# Substitutions in a minibinder against a PadR-family regulator

The target was a bacterial protein containing the N-terminal domain of a PadR transcription regulator.

Target sequence: MAEIPKEMLRAQTNVILLNVLKQGDNYVYGIIKQVKEASNGEMELNEATLYTIFKRLEKDGIISSYWGDESQGGRRKYYRLTEIGHENMRLAFESWSRVDEIIENLEANKKDESNK

Starting minibinder, 90 residues: SRRGRRLVREAFEPLLFIARKAVKHKRVRRAFTKAAIYKVKYIARRFPPSVNKKEARRVLRELIRIRDELKLPDDDDDDNDDNIDDIDNN

Folding the sequences together gives this model.
């Protein structure tokens, strides 16, 4: 398996984070855990990166934050896609899914050509 | 193969659509455009026989142009994204 350059992973981080929030409100440590699990341990986002990205997206109104209630201590800060965020990304997510489908077909085609 | 080459060309169209018009908000569209740049590079590295390199470089140049057009003053620098010769090192 070829190594994926670190720069390529960072370029996708914004899209990955927005996709996580599309699926539901979340907090920073929950997002890091979910991304790590979804990538089979290969993608470990750091906290500073998320806060930097979320600060910009919140300033722009794409996401918003609120404090959740937590027993036994401090509150967790949750992030959510705003209605504007959802509207802005619908076509992009649909198009990205189409690319993923085509890549699956490319993998199948590569496998078929190998078997000849 | 012809099928593989057709599939790669078909993947470039939604990637270009993403950069050109899929998102109204500039910062979000720029984020998707950056991801599209790396997806083109991924396709070229993963499926070299299916990739017309001249066409892939043309798509990359257009995506990079759009990314830079969308840049806001507080966005990150992207110097490493501009190396389109990477697709020749498969």
């Amino acid at each position: 398996m070829a190594e994926i350059p670190k720069e390529m992973l960072r370029a996708q981080t914004n899209v990955i984070l927005l996709n996580v929030l599309k699926q539901g409100d979340n907090y920073v440590y929950g997002i890091i855990k979910q991304v790590k699990e979804a990538s089979n341990g290969e993608m470990e986002l750091n906290e500073a990166t998320l806060y930097t990205i979320f600060k910009r997206l919140e300033k722009d109104g794409i996401i918003s934050s609120y404090w959740g209630d937590e027993s036994q201590g401090g509150r967790r800060k949750y992030y959510r896609l705003t209605e504007i965020g959802h509207e802005n990304m619908r076509l992009a997510f649909e198009s990205w899914s189409r690319v993923d489908e085509i890549i699956e077909n490319l993998e199948a085609n590569k496998k078929d050509e190998s078997n000849k | 193969s012809r099928r593989g080459r057709r599939l790669v060309r078909e993947a470039f169209e939604p990637l270009l659509f993403i950069a050109r018009k899929a998102v109204k908000h500039k910062r979000v569209r720029r984020a998707f455009t950056k991801a599209a740049i790396y997806k083109v590079k991924y396709i070229a590295r993963r499926f070299p026989p299916s990739v017309n390199k001249k066409e892939a470089r043309r798509v990359l140049r257009e995506l990079i142009r759009i990314r830079d057009e969308l840049k806001l003053p507080d966005d990150d620098d992207d110097d490493n994204d501009d190396n389109i010769d990477d697709i020749d090192n498969n």

The site was largely helical. It combined the target's N-terminal region, a patch around R56, D60 and I62, and a long stretch from N88 to E113, where hydrophobic residues such as W96, V99 and I103 lay among charged ones. The binder covered it with two helices and adjoining loops. All structures, and every gain, loss or lack of change described here, were estimated by computation rather than measured. Each variant was compared with its parent, the best design at that point.

## 1. V23P

V23P left predicted affinity about the same and was not retained. In the loop between the binder's helices, valine had packed against target N88, whereas proline touched A92, apparently an even exchange.

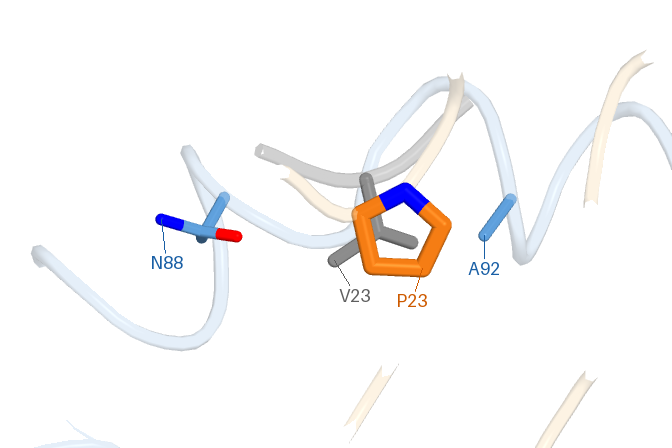
V23P beside target N88 and A92, with the old side chain in gray, the new one in orange and target residues in blue. These views use one predicted model apiece and draw its polar contacts as dashes; the text counts only contacts that most of the models share.

## 2. P14E + A31N

This pair gave a predicted gain and became the parent. In helix 1, proline had rested against target S95 and V99. Glutamate kept the V99 contact, hydrogen-bonded to S95 and formed a salt bridge with R98. In helix 2, asparagine added a hydrogen bond to the existing contact with target N14, while binder K24 lost its backbone hydrogen bond to target N88. Both substitutions supplied polar partners, and neither could be credited alone.

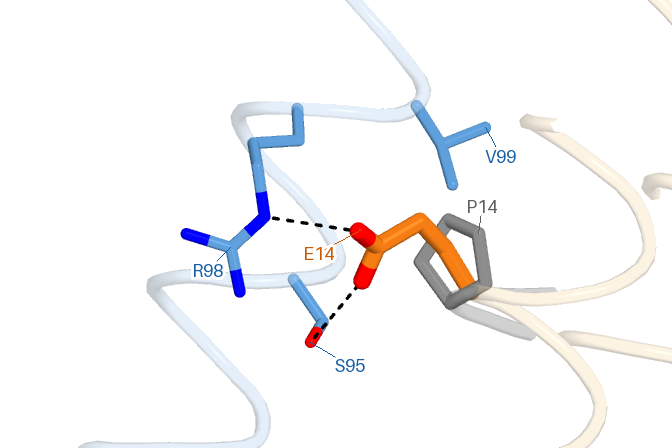
P14E with target S95, R98 and V99.

## 3. Y38L

Predicted affinity increased with Y38L, which was carried forward. Tyrosine in helix 2 had contacted only target M8, whereas leucine reached I4, M8 and Q12. The smaller aliphatic side chain probably fitted this surface better, although binder N31 lost its hydrogen bond to target N14.

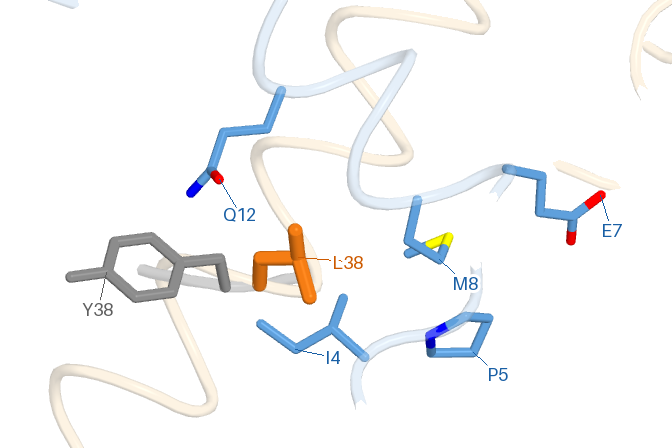
Y38L with target I4, M8 and Q12.

## 4. H25N

H25N produced a predicted loss. The loop histidine had packed against target D60 and I62. Asparagine kept I62 and the backbone hydrogen bond to target N88 but no longer reached D60. That missing contact may have contributed, though contacts elsewhere were also gained and lost.

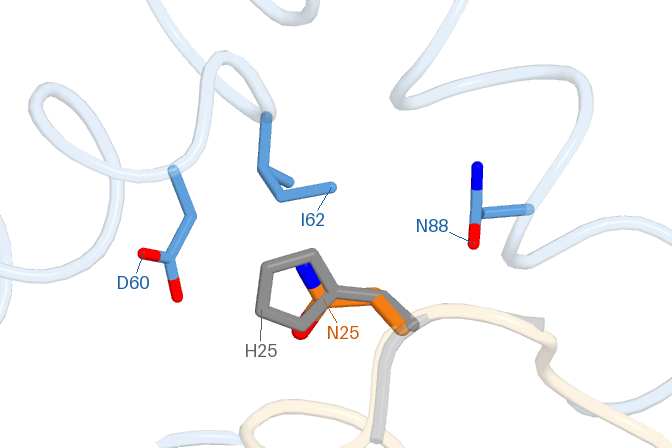
H25N with target D60, I62 and N88.

## 5. H25V + N31A

Together, these substitutions decreased predicted affinity sharply. Valine preserved the loop's contacts with target D60, I62 and N88, while alanine in helix 2 kept target N14 but lost A11. Nearby, binder K34 and A35 lost contact with target M8 and V15, respectively. Helix 2 may have been seated less well, but the contacts did not clearly explain so large a loss.

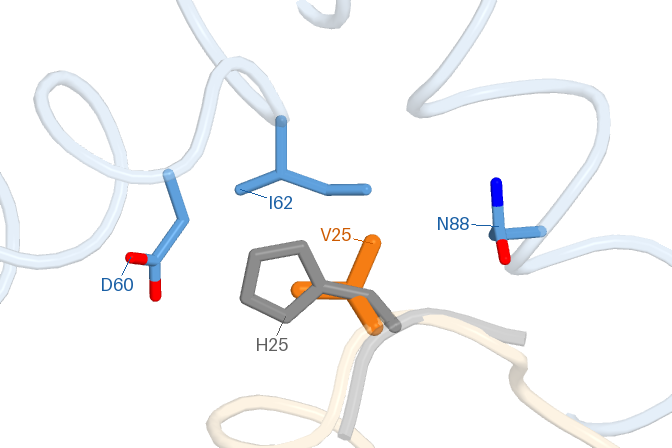
H25V with target D60, I62 and N88.

## 6. E14D

E14D was predicted to be neutral, and the parent was kept. The shorter acid in helix 1 gave up the hydrogen bond to target S95 but retained the R98 salt bridge and the V99 contact. This suggested that the charge pair mattered more than the hydrogen bond.

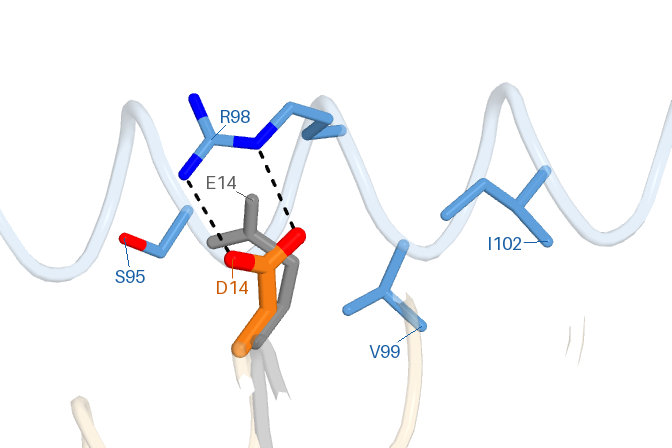
E14D with target S95, R98 and V99.

## 7. I18M

I18M was expected to hurt binding. Methionine kept the helix 1 contacts with target S95 and W96 and added A92, but neighboring binder L15 lost its packing against W96. The longer, more flexible side chain may have disturbed a fit that isoleucine supported.

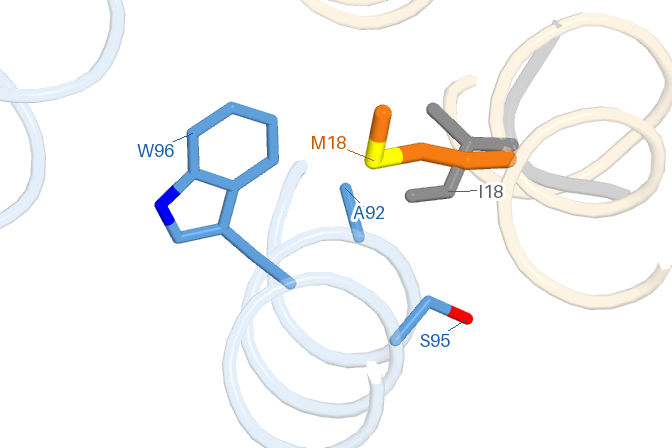
I18M with target A92, S95 and W96.

## 8. E14Y

A large predicted loss followed E14Y. Tyrosine still lay against target S95, R98 and V99, but without the salt bridge or hydrogen bond. The binder shifted, separating its F17 from target L91 and its I18 from S95 and W96. Since aspartate had been tolerated, the lost charge, the added bulk or both were likely causes.

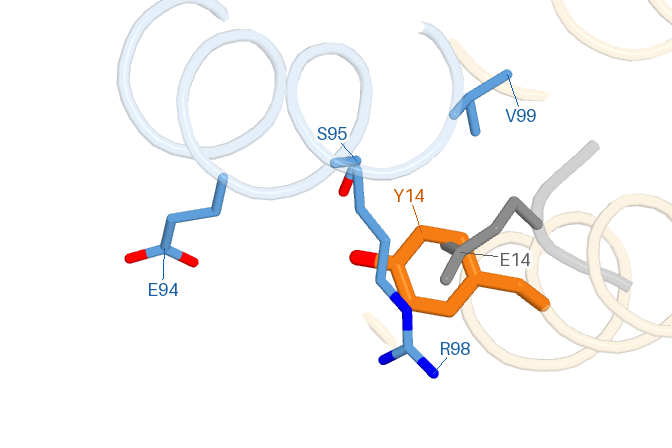
E14Y with target S95, R98 and V99.

## 9. N31A + D79T

Predicted affinity decreased with this pair. Alanine again kept target N14 and lost A11. In the binder's acidic tail, threonine removed a negative charge near target E7 and made no stable contact. Any relief of repulsion was evidently insufficient. Both variants containing N31A had fared poorly, which implicated that substitution without isolating it.

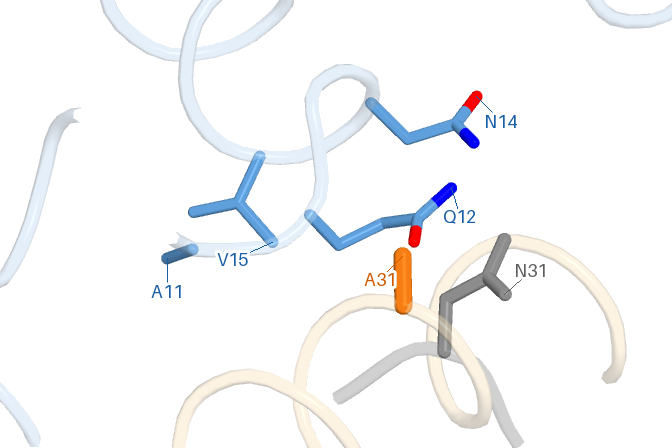
N31A with target A11 and N14.

## 10. V8A + D82S

This variant showed no appreciable change in predicted affinity and was set aside. Valine in helix 1 had packed against target L106, which alanine only grazed. Tail position 82 had no lasting target contact before or after. Close packing at binder position 8 therefore appeared dispensable.

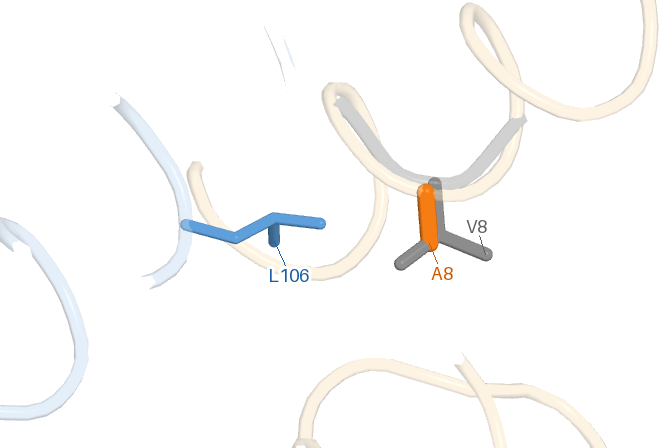
V8A with target L106.

## 11. K24G

K24G brought neither a predicted gain nor a loss, so lysine stayed. It had made only marginal contact with target N88, whereas glycine formed a backbone hydrogen bond to that residue. The side chain at this loop position seemed to contribute little.

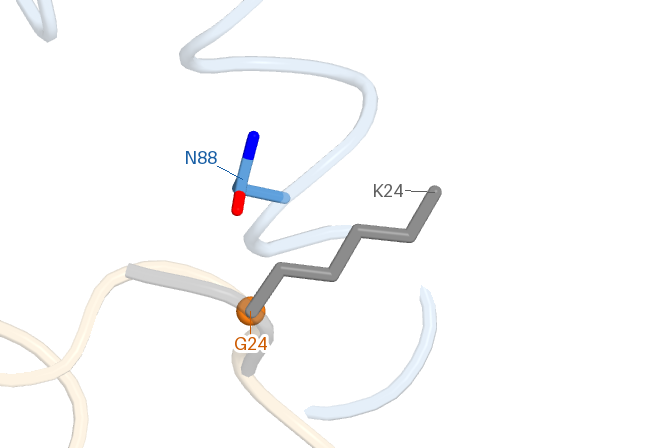
K24G with target N88.

## 12. L15I

L15I lowered predicted affinity. Leucine in helix 1 had touched both target W96 and V99, but isoleucine reached only V99. The two side chains are the same size, so branching nearer the backbone probably cost the reach needed for the tryptophan.

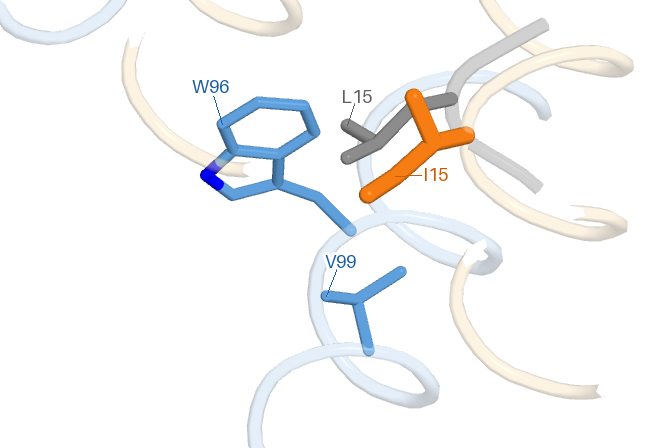
L15I with target W96 and V99.

## 13. K34P + A35S

This pair was expected to hurt binding severely. In the parent, K34 had packed against target M8 and A11, and A35 against V15 and W96. The variant could not be placed reliably on the target, so its contacts were unknown. Proline may have disrupted helix 2, and serine may have been too polar for its hydrophobic neighbors.

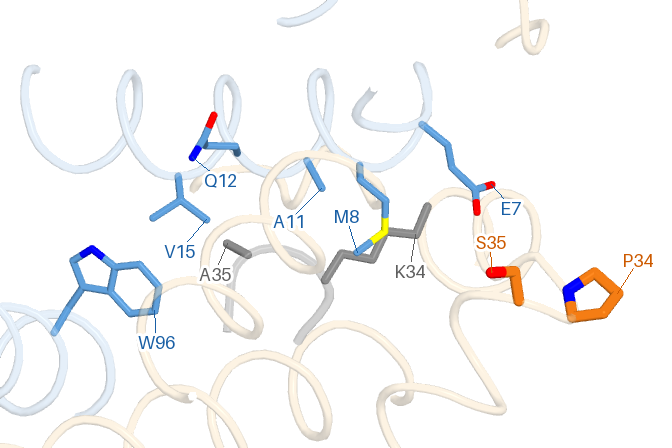
K34P + A35S overlaid on the parent's pose, with target M8, A11, V15 and W96.

## 14. F32Y

F32Y yielded a predicted gain and became the parent. Tyrosine in helix 2 packed against the same target residues as phenylalanine: V15, M89, A92 and W96. No hydrogen bond was identified for the added hydroxyl, and the contacts did not explain the improvement.

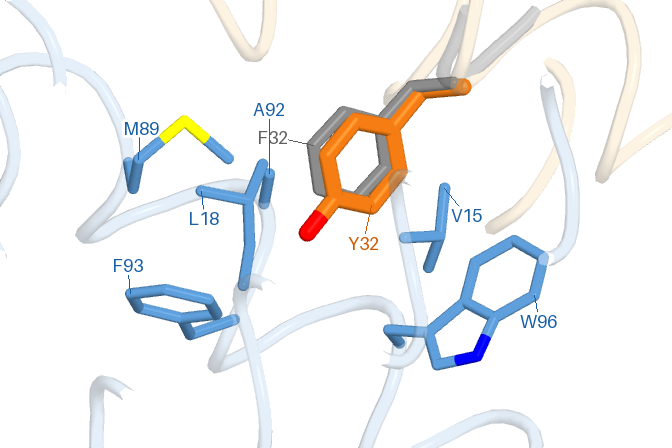
F32Y with target V15, M89, A92 and W96.

## 15. K39Y + D77S

Predicted affinity fell steeply with this pair. Lysine in helix 2 had packed against target W96, V99 and I103 while forming a salt bridge with D100. Tyrosine kept that packing and added target M8 and a hydrogen bond to Q12, but lost the salt bridge. In the tail, serine gave up aspartate's contact with target E7. The binder shifted, and its K34 left target M8 and A11. The bulky ring may have displaced helix 2, although the two substitutions were not separated.

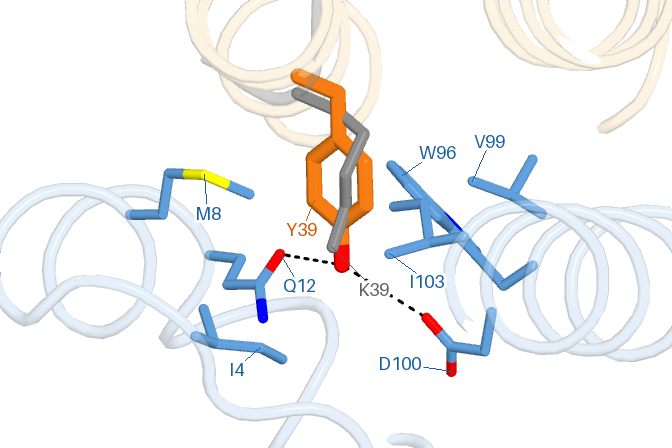
K39Y with target M8, Q12, W96 and D100.

## 16. R46Q

R46Q had little effect on predicted affinity and was not adopted. At the end of helix 2, glutamine kept the backbone hydrogen bond to target K110. It lost both the salt bridge with target E7's distant counterpart on the long stretch, E107, and the like-charge approach to K110, so attraction and repulsion may have roughly canceled.

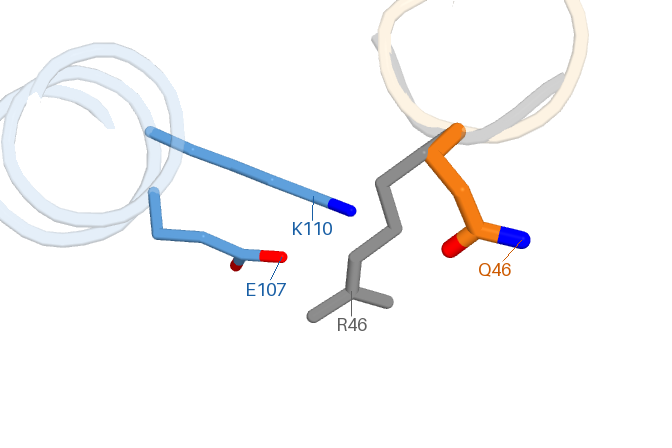
R46Q with target E107 and K110.

## 17. K39E

K39E resulted in a predicted loss. Glutamate still touched target W96 and V99, but lost I103 and placed a negative charge beside D100, the former salt-bridge partner. Binder N31 and K34 also lost contacts. Together with the tyrosine variant, this suggested a preference for a long, positively charged side chain.

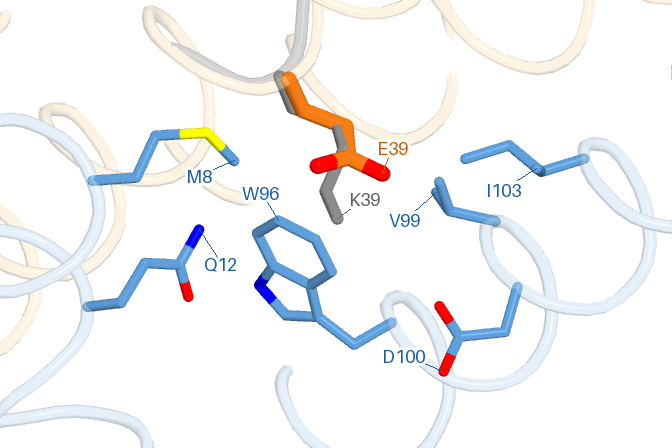
K39E with target W96, V99, D100 and I103.

## 18. L15M

With L15M, predicted affinity was essentially unchanged, and leucine was kept. Unlike isoleucine, methionine preserved contact with both target W96 and V99, supporting the inference that this position needed to reach the tryptophan.

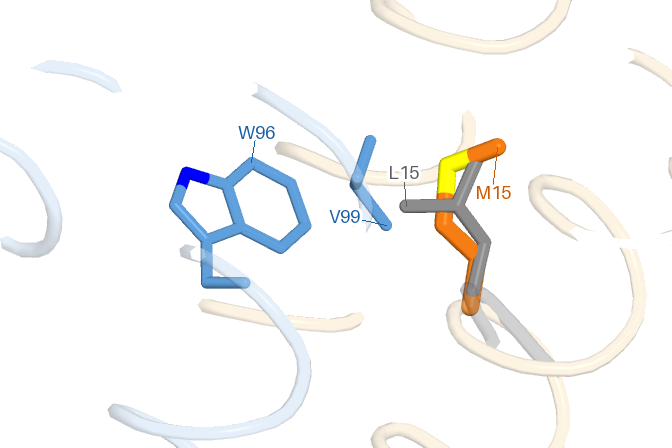
L15M with target W96 and V99.

## 19. D81E

D81E was expected neither to help nor to hurt, and the parent stood. The tail aspartate had touched target P5, whereas glutamate made no persistent contact. That peripheral interaction probably contributed little.

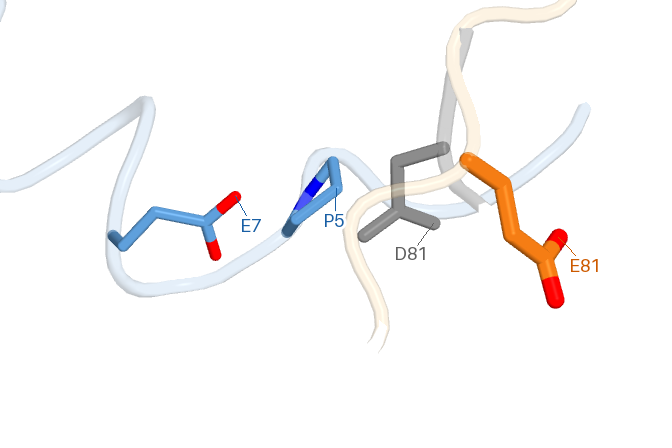
D81E with target P5 and E7.

## The final design and the target's preferences

The best design was variant 14, which carried P14E + A31N + F32Y + Y38L. It showed a large predicted gain over the start, and its interface was modeled with confidence.

Final sequence: SRRGRRLVREAFEELLFIARKAVKHKRVRRNYTKAAILKVKYIARRFPPSVNKKEARRVLRELIRIRDELKLPDDDDDDNDDNIDDIDNN

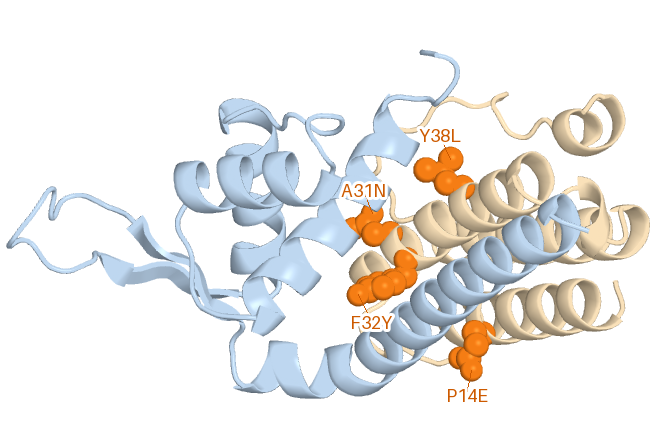
The final complex, with the target in pale blue, the binder in pale orange and side chains that differ from the start as orange spheres.

The predictions favored a closely fitted hydrophobic center around target W96. On the binder, this meant leucine or methionine at 15, isoleucine over methionine at 18, and tyrosine over phenylalanine at 32, with leucine at 38 covering the target's N-terminal region. They also favored complementary charges beside that center: an acid at binder position 14 facing target R98, and lysine at 39 facing target D100. Binder H25 was worth keeping against target D60 and I62. So was N31 against target A11 and N14, although its evidence came only from paired substitutions.

The predictions argued against tyrosine at binder position 14, isoleucine at 15 and an acid at 39. Less directly, they disfavored tyrosine at 39 and the combination of proline at 34 with serine at 35. Binder positions 8, 23, 24, 46, 81 and 82 tolerated the substitutions tried and appeared to offer the most freedom.